# A nanobody interface with CorC

The target is the bacterial magnesium and cobalt efflux protein CorC.

Target sequence: MSSSSGEIEDEYDEEEDIDFRQLSRHTWTVRALASIEDFNDAFDTHFSDEEVDTIGGLVMQAFGHLPARGESIDIDGYQFKVAMADSRRIIQVHVKLPDDAPQPKLEE

Starting nanobody, numbered sequentially along the chain: QVQLVESGGGLVQPGGSLRLSCAASGSSSRLYGYGWYRQAPGEQRESVASMDYYGVTNYADSVKGRFTISRDNAKNTVALQMNSLKPEDTAVYYCHAKEIHGNSMDDYWGQGTQVTVSS

Computed backbone of the complex, before any changes:
């Protein structure tokens, strides 16, 4: 019984596990554990990963402390807003791109 | 793991001064916050002074103008200069530090050093 081959891409749902997801025309959901290197590759940016390795780390470094949900900060024209956090960590941010930013390379 | 060791506590008369020091070791990266807390017998631990990554300081109202937190990155230490000490400042003083690991901000505490202000 091998006549049916499933189409996997149709309901390939990794939305909870993916690092970057477009939320609106200029805003993206970004997991805080996403690496700065992967973000730079996807968004054509040059954020430093010399002291911290993750987007959550970058945001904490920019604030100088652990921010609460709803706080935002601008880093090189990109607005990072804390979307999910707890008492010890950032879980997810929303990133608003500058109007002239290149289109991210995420969708296949 | 970060280890914090306090020193400089002791007995001093009212109006005197003490300088507490906290040595940090075991960090693989720059620490993102330092603080001093204190706890008197039967009371909750309270924040006394703090300094974030950029050097922005905050002080409890009860110590403003008398205490100064400072950092020496060459020695990997943080200090609390305590002037014009009062009997109300009597407590165990704890060093506190924060470090970024991944997407988390981890807290570390020292063992504490006793400060006693008594005539």
């Amino acid at each position: 019984m091998s006549s049916s081959s499933g189409e996997i891409e149709d309901e390939y749902d990794e939305e909870e596990d993916i690092d970057f997801r477009q939320l609106s025309r200029h805003t993206w959901t970004v997991r805080a554990l996403a690496s700065i290197e992967d973000f730079n590759d996807a968004f054509d940016t040059h954020f430093s990963d010399e002291e911290v390795d993750t987007i959550g780390g970058l945001v904490m470094q920019a604030f100088g402390h652990l921010p609460a949900r709803g706080e935002s900060i601008d880093i090189d024209g990109y607005q990072f807003k804390v979307a999910m956090a707890d008492s010890r960590r950032i879980i997810q941010v929303h990133v608003k791109l500058p109007d002239d930013a290149p289109q991210p390379k995420l969708e296949e | 793991q970060v280890q914090l060791v306090e020193s400089g506590g002791g007995l001093v008369q009212p109006g005197g001064s003490l300088r507490l020091s906290c040595a940090a070791s075991g960090s693989s990266s720059r620490l993102y916050g330092y603080g001093w807390y204190r706890q008197a017998p039967g009371e909750q631990r309270e924040s006394v002074a703090s300094m974030d990554y950029y050097g922005v300081t905050n002080y409890a109202d009860s110590v403003k103008g008398r205490f100064t937190i400072s950092r020496d990155n060459a020695k990997n230490t943080v200090a609390l200069q305590m002037n014009s000490l009062k009997p109300e400042d009597t407590a165990v003083y704890y060093c506190h530090a924060k470090e970024i690991h991944g997407n988390s901000m981890d807290d570390y505490w020292g063992q504490g050093t006793q400060v006693t202000v008594s005539s």

All structures and binding outcomes here come from computation, not experiment.

## CDR2 and the tip of CDR3

The first candidate is Tyr54Ala/Asn103Arg. Binder Tyr54 lies against target Gln61, Ala62 and Gly64, hydrogen-bonding to the backbone there, while binder Asn103 meets target Ala32 and Leu33 and bonds to the Ile90 backbone. The variant looks like a far worse binder than the starting design. It has no reliable modelled position, and either lost side chain could be responsible.

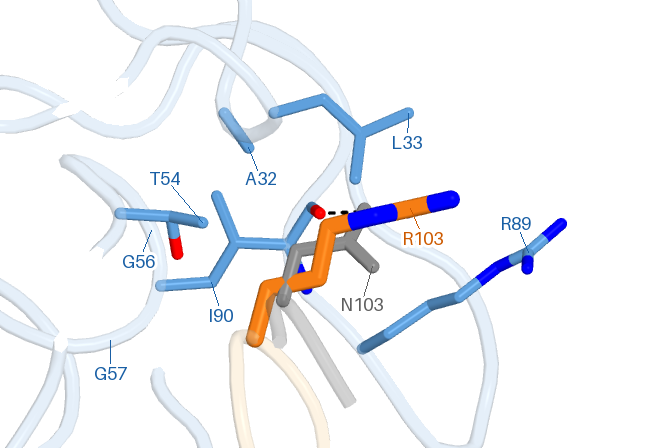
Asn103Arg near target Ala32, Leu33 and Ile90, with the old side chain gray, the new one orange and target residues blue. Throughout, dashed lines are the polar contacts of just the one model drawn; the description keeps to bonds found in a majority of the models.

Tyr53Ala/Tyr54His changes adjacent CDR2 tyrosines, the first of which bonds to target Glu51 and touches Gly64. Predicted binding weakens. Both new residues only graze the target, and binder Tyr32 loses its hydrogen bonds, suggesting that the tyrosines help seat the neighbouring loop.

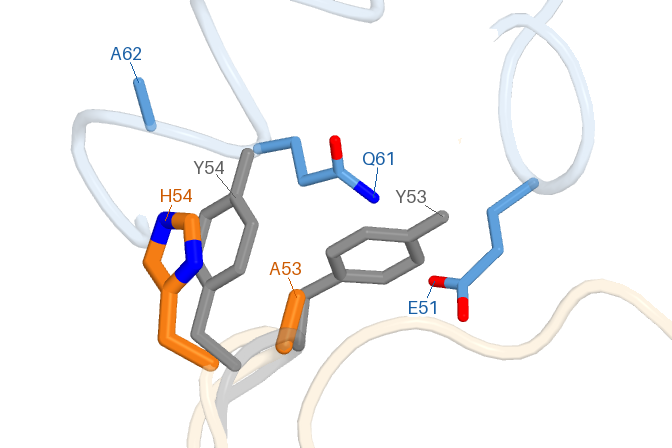
Tyr53Ala/Tyr54His with target Glu51, Gln61 and Ala62.

Asp52Ile replaces a CDR2 residue that only brushes target Gly64. It is expected to make the binder far less potent. No dependable complex emerges, which so slight a contact does not explain.

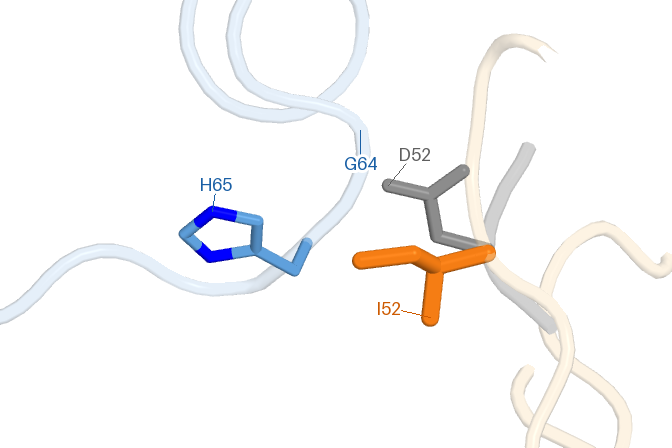
Asp52Ile beside target Gly64 and His65.

Tyr32Lys/Ile100Val alters a CDR1 residue bonded to target Glu51 and Gln61 and a CDR3 residue resting on target Val52 and Met60. The prediction is a large loss in affinity. The binder's placement becomes uncertain, perhaps through the added charge, the shorter nonpolar side chain, or both.

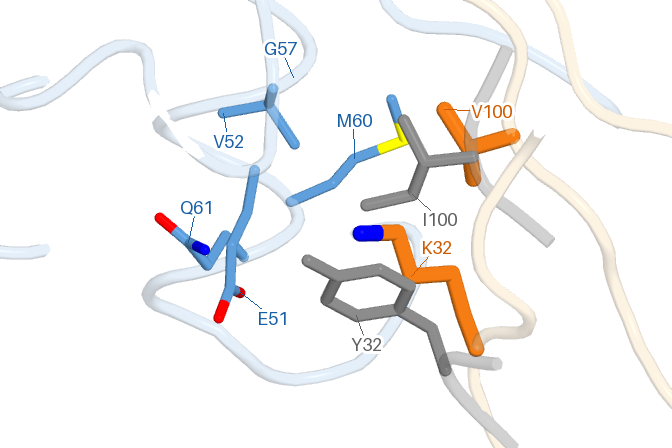
Tyr32Lys/Ile100Val among target Glu51, Val52, Met60 and Gln61.

Asp52Leu/Tyr54Ile makes aliphatic both the aspartate near target Gly64 and the tyrosine bonded to the Gln61 and Ala62 backbone. Computed affinity falls steeply. No convincing arrangement is found, and neither new side chain can hydrogen-bond.

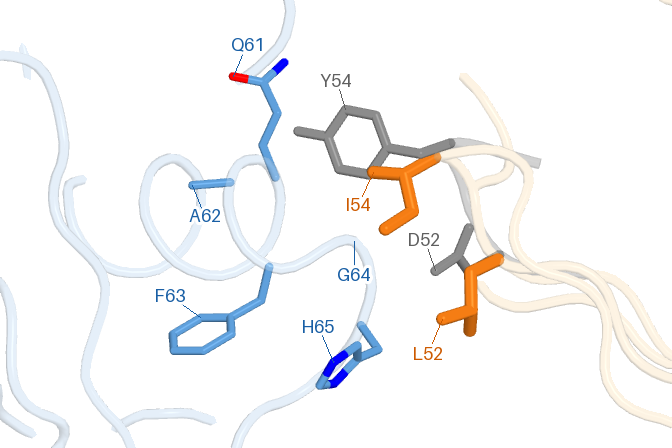
Asp52Leu/Tyr54Ile along target Gln61 to His65.

Gly102Glu/Asn103Gly changes the CDR3 tip, where the glycine's backbone bonds to target Thr54 and the asparagine bonds to target Ile90. The modelled grip is much looser. The complex is poorly defined, possibly because moving the glycine reshapes the turn or because the asparagine's amide is missed.

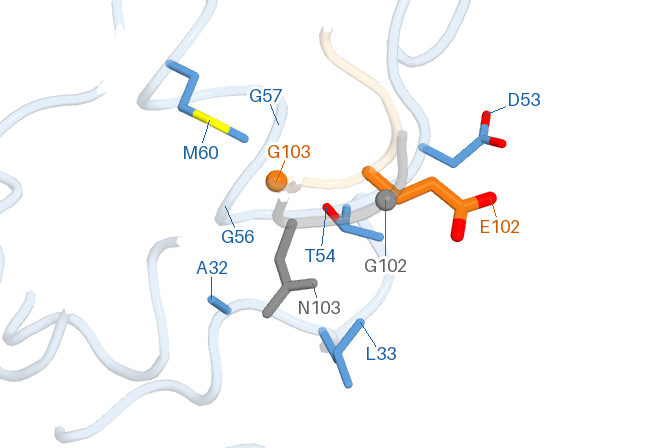
Gly102Glu/Asn103Gly near target Ala32, Leu33 and Thr54.

Asp52Thr puts a small polar residue at the glancing contact with target Gly64. This looks like a far worse binder than the starting design, still the best so far. Its placement is again unreliable, so polarity alone seems insufficient, and the aspartate's shape or charge may matter.

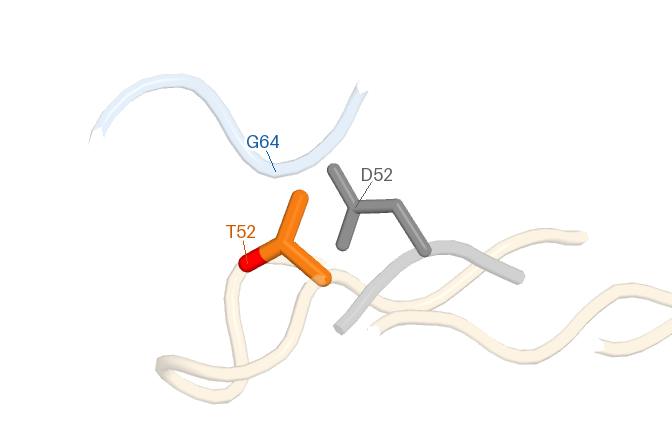
Asp52Thr beside target Gly64.

## Around target Gln61 and Gly64

Tyr32Leu/Ser104Ala removes the tyrosine bonded to target Glu51 and Gln61, along with a CDR3 serine that skims target Met60, Arg88 and Arg89. Predicted binding improves, and both changes are carried forward. Leu32 settles against target Gly64 and His65, Ala104 against Arg89, and binder Tyr53 against Gln61, although binder Met105 leaves Met60. Closer nonpolar fit may outweigh the lost hydrogen bonds, but neither change can be credited alone.

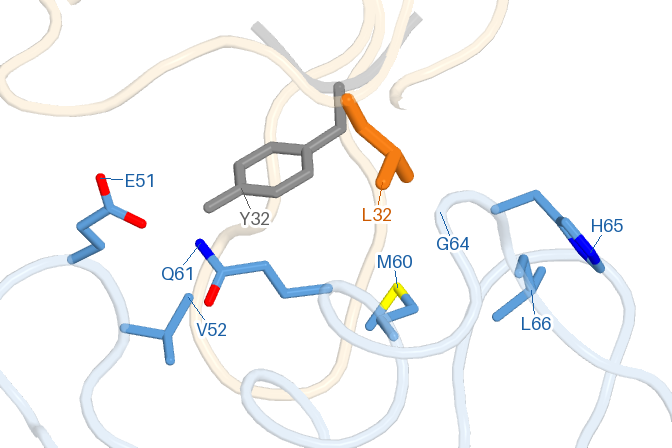
Tyr32Leu with target Glu51, Gln61, Gly64 and His65.

Tyr53His/Gly102Ile changes the ring now touching target Gln61 and the glycine bonded to target Thr54. The pair is expected to leave the binder far less potent than the best design so far. No trustworthy structure results, and a branched side chain may crowd the CDR3 turn, though the histidine could also contribute.

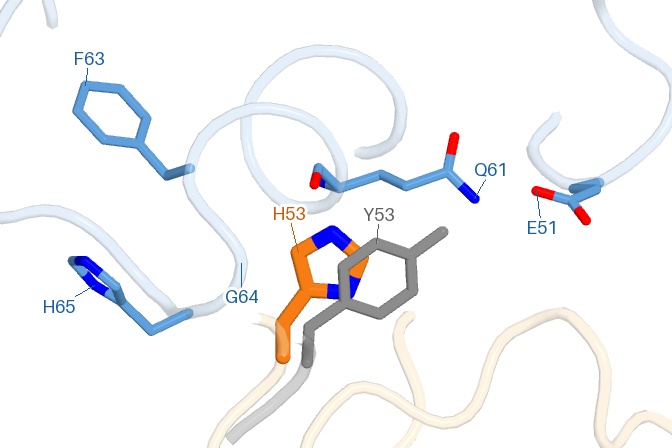
Tyr53His near target Glu51, Gln61 and Gly64.

Leu32Gln/Ile100Tyr replaces the leucine on target Gly64 and His65 and the isoleucine on target Val52, Gly57, Met60 and Gln61. A large loss in affinity is predicted. The binder finds no clear position, plausibly because this surface suits compact nonpolar groups better than an amide or a bulky ring.

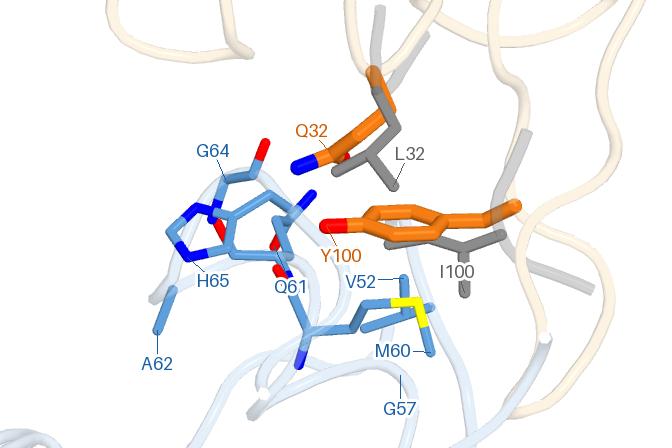
Leu32Gln/Ile100Tyr with target Val52, Met60, Gly64 and His65.

Tyr54Gly removes the side chain that bonds to the target's Gln61 and Ala62 backbone. Computed affinity falls. Glycine makes no lasting contact, and binder Leu32 comes away from target Gly64, so the ring probably supports nearby contacts as well as its own.

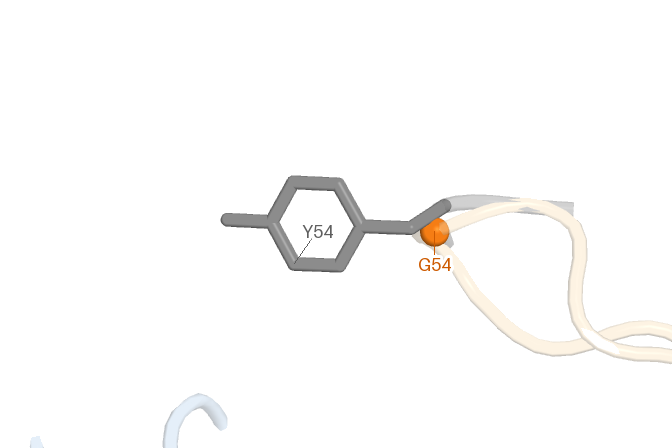
Tyr54Gly, with no target residue close enough to be drawn.

Tyr53Leu/Tyr54His replaces that same ring and its neighbour on target Gln61. The modelled grip is tighter, and this becomes the best design so far. Leu53 lies against target Gln61 and Gly64 and forms a main-chain hydrogen bond with Gly64, while His54 preserves the bonds to the Gln61 and Ala62 backbone. Binder Arg30 also gains a salt bridge to target Asp53. Since His54 accompanied a predicted loss beside Ala53 in an earlier background, it may need a neighbour large enough to seat the loop.

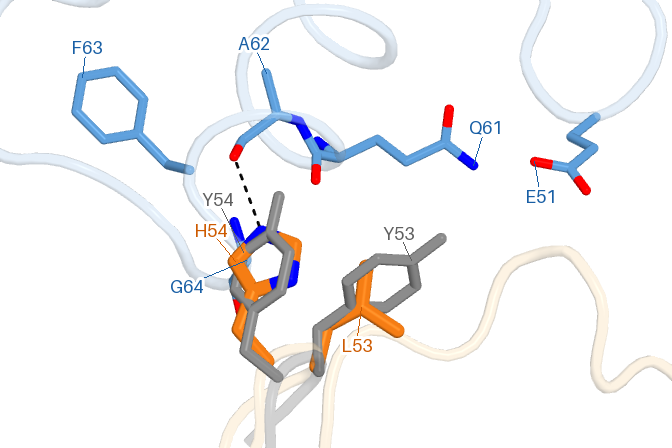
Tyr53Leu/Tyr54His with target Gln61, Ala62 and Gly64.

## The target's Glu51 to Thr54 loop and adjoining helix

Ser29Leu/Arg30Leu changes CDR1, where the serine grazes target Glu51 and Gln61 and the arginine bonds to the Glu51 backbone and pairs with Asp53. The variant looks like a worse binder than the best design so far. Neither leucine engages firmly, binder Leu32 loses target Met60, and binder Leu53 loses its packing against target Gly64. This acidic loop probably suits a positive hydrogen-bond donor better.

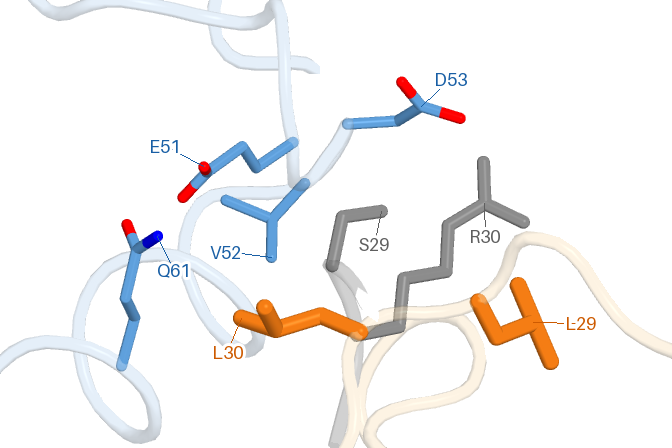
Ser29Leu/Arg30Leu near target Glu51, Val52 and Asp53.

Arg30Ala/Gly102Thr shortens that arginine and enlarges the glycine bonded to target Thr54. Predicted binding weakens. Thr102 keeps the backbone bond, but Ala30 scarcely reaches the target, and binder Leu32 and Leu53 lose the same contacts as before. The shared pattern points to the missing arginine without isolating it.

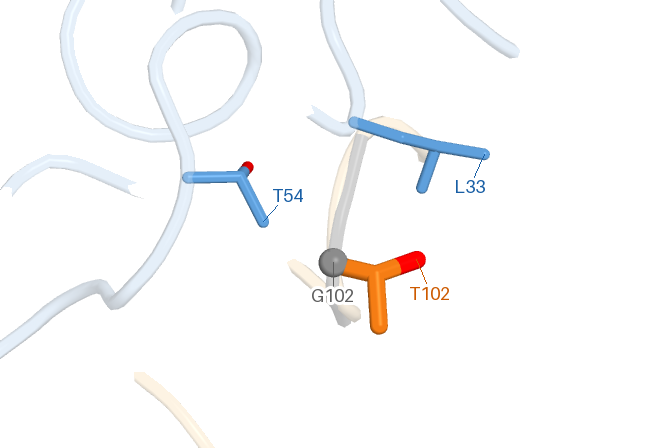
Gly102Thr beside target Leu33 and Thr54.

Ile100Glu introduces a charge where isoleucine rests on target Val52, Met60 and Gln61. It is expected to make the binder far less potent. Glutamate touches target Gly57 and Met60 but leaves Val52, and binder Leu32 loses Gly64 and His65. Binder Gly102 gains a backbone bond to target Gly57, which apparently cannot repay the cost of placing a carboxylate on a nonpolar patch.

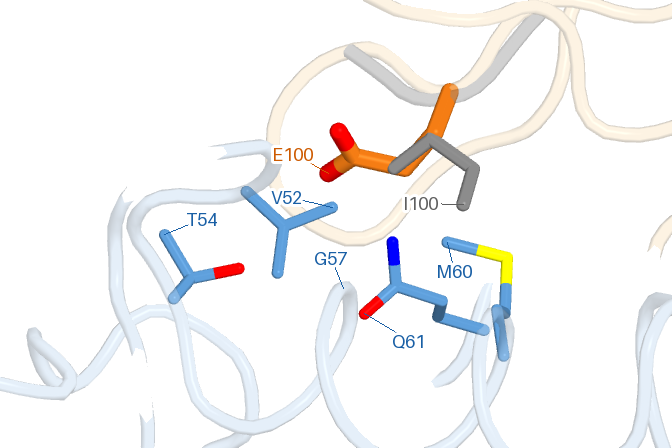
Ile100Glu with target Val52, Gly57 and Met60.

## Target Met60 to Leu66 and Arg88

Met105Leu changes a CDR3 residue that touches target Leu66 and pairs with the Arg88 backbone. A gain in affinity is predicted, and the change is kept. Leucine retains those contacts, reaches target Met60 and bonds further to Arg88 through its backbone. Binder Ser29 gains a backbone bond to target Gln61, which binder Ile100 no longer touches. The branched, less flexible side chain probably fits better between Met60 and Leu66.

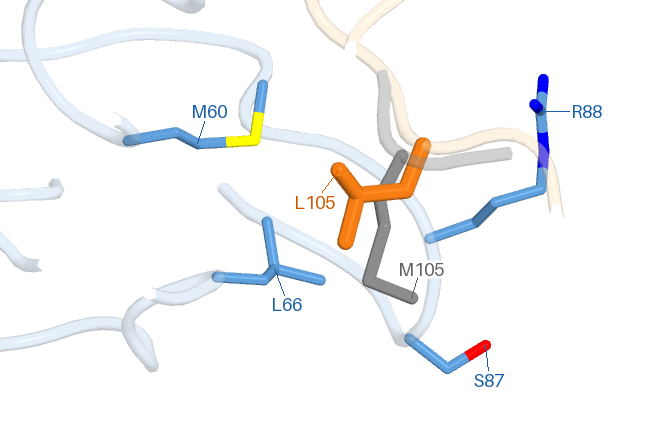
Met105Leu among target Met60, Leu66 and Arg88.

Asp52Asn neutralizes an aspartate that now lies against target Gly64 and bonds to His65. Computed affinity falls. Asparagine bonds to the Gly64 backbone instead, while binder Leu53 loses its hold on Gly64 and binder Ser29 its bond to Gln61. The amide seems to preserve the aspartate's shape but not the bonding that positions CDR2.

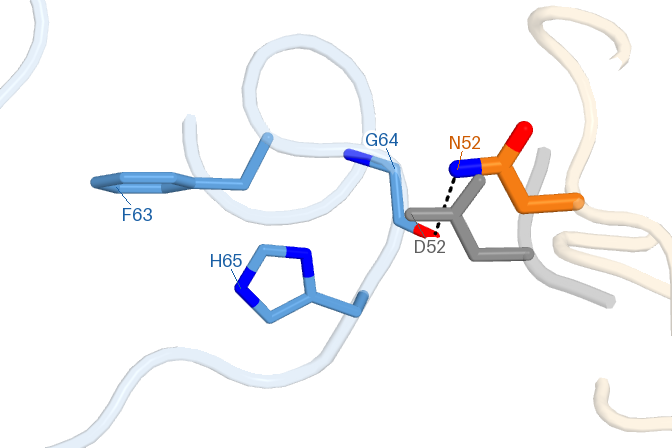
Asp52Asn with target Phe63, Gly64 and His65.

Ala104Pro/Leu105Phe changes the alanine on target Arg89 and the leucine on target Met60, Leu66 and Arg88. The modelled grip is much looser. No credible complex forms in the prediction, perhaps because proline distorts the backbone pairing or phenylalanine overfills the site.

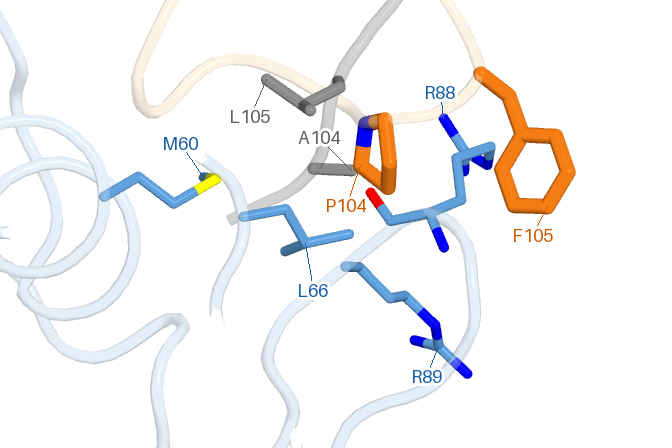
Ala104Pro/Leu105Phe near target Met60, Leu66, Arg88 and Arg89.

Arg30Tyr/Leu32Tyr replaces the arginine on target Glu51 and Val52 and the leucine on target Met60, Gly64 and His65. The variant looks like a far worse binder than the best design so far. Tyr32 keeps the leucine's contacts and adds backbone hydrogen bonds, but Tyr30 only leans on Glu51, binder Ser29 loses Glu51 and Gln61, and binder Asp52 loses its His65 bond. The local gains apparently fail to offset these losses.

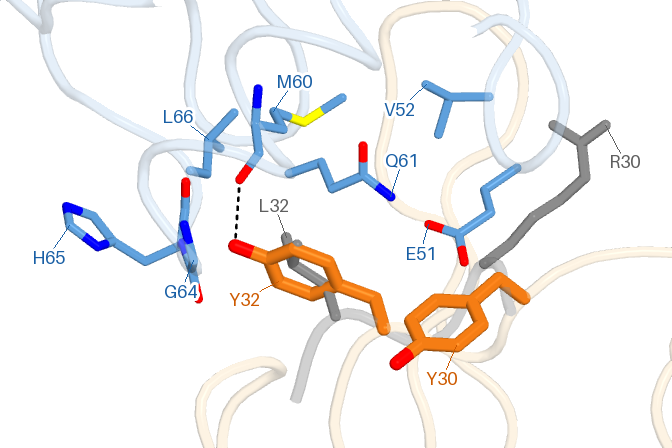
Arg30Tyr/Leu32Tyr with target Glu51, Met60, Gly64 and His65.

## What CorC wants from a binder

The best design overall carries Tyr32Leu/Tyr53Leu/Tyr54His/Ser104Ala/Met105Leu. It has a confidently modelled interface and is predicted to bind far better than the starting design.

Final sequence: QVQLVESGGGLVQPGGSLRLSCAASGSSSRLLGYGWYRQAPGEQRESVASMDLHGVTNYADSVKGRFTISRDNAKNTVALQMNSLKPEDTAVYYCHAKEIHGNALDDYWGQGTQVTVSS

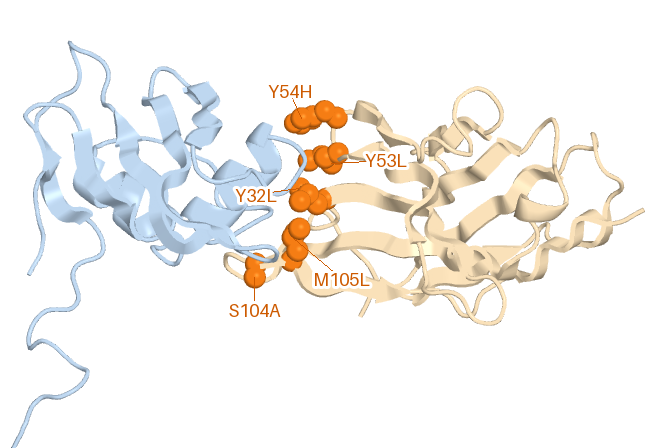
The final complex, with the target pale blue, the binder pale orange and side chains that differ from the start as orange spheres.

The predictions favor aliphatic side chains around target Met60: binder Leu32 reaching toward Gly64 and His65, Ile100 toward Val52, and Leu105 toward Leu66. In CDR2 they favor Asp52 bonded to target His65, Leu53 against Gly64, and a hydrogen-bonding ring such as His54 facing the backbone of target Gln61, Ala62 and Gly64.

At the edges, the favored design keeps binder Arg30 beside the acidic Glu51 loop. Its Gly102, Asn103, Ala104 and Leu105 follow target Thr54, Ile90, Arg89 and Arg88, largely through backbone hydrogen bonds, and binder Asp106 forms a salt bridge with Arg88.

The predictions argue most directly against replacing binder Asp52, putting an acid at position 100 or stripping the side chain from position 54. On the weaker evidence of paired changes, they also disfavor removing Arg30 or Asn103, enlarging Gly102, and introducing proline at 104 or large rings at 100 and 105.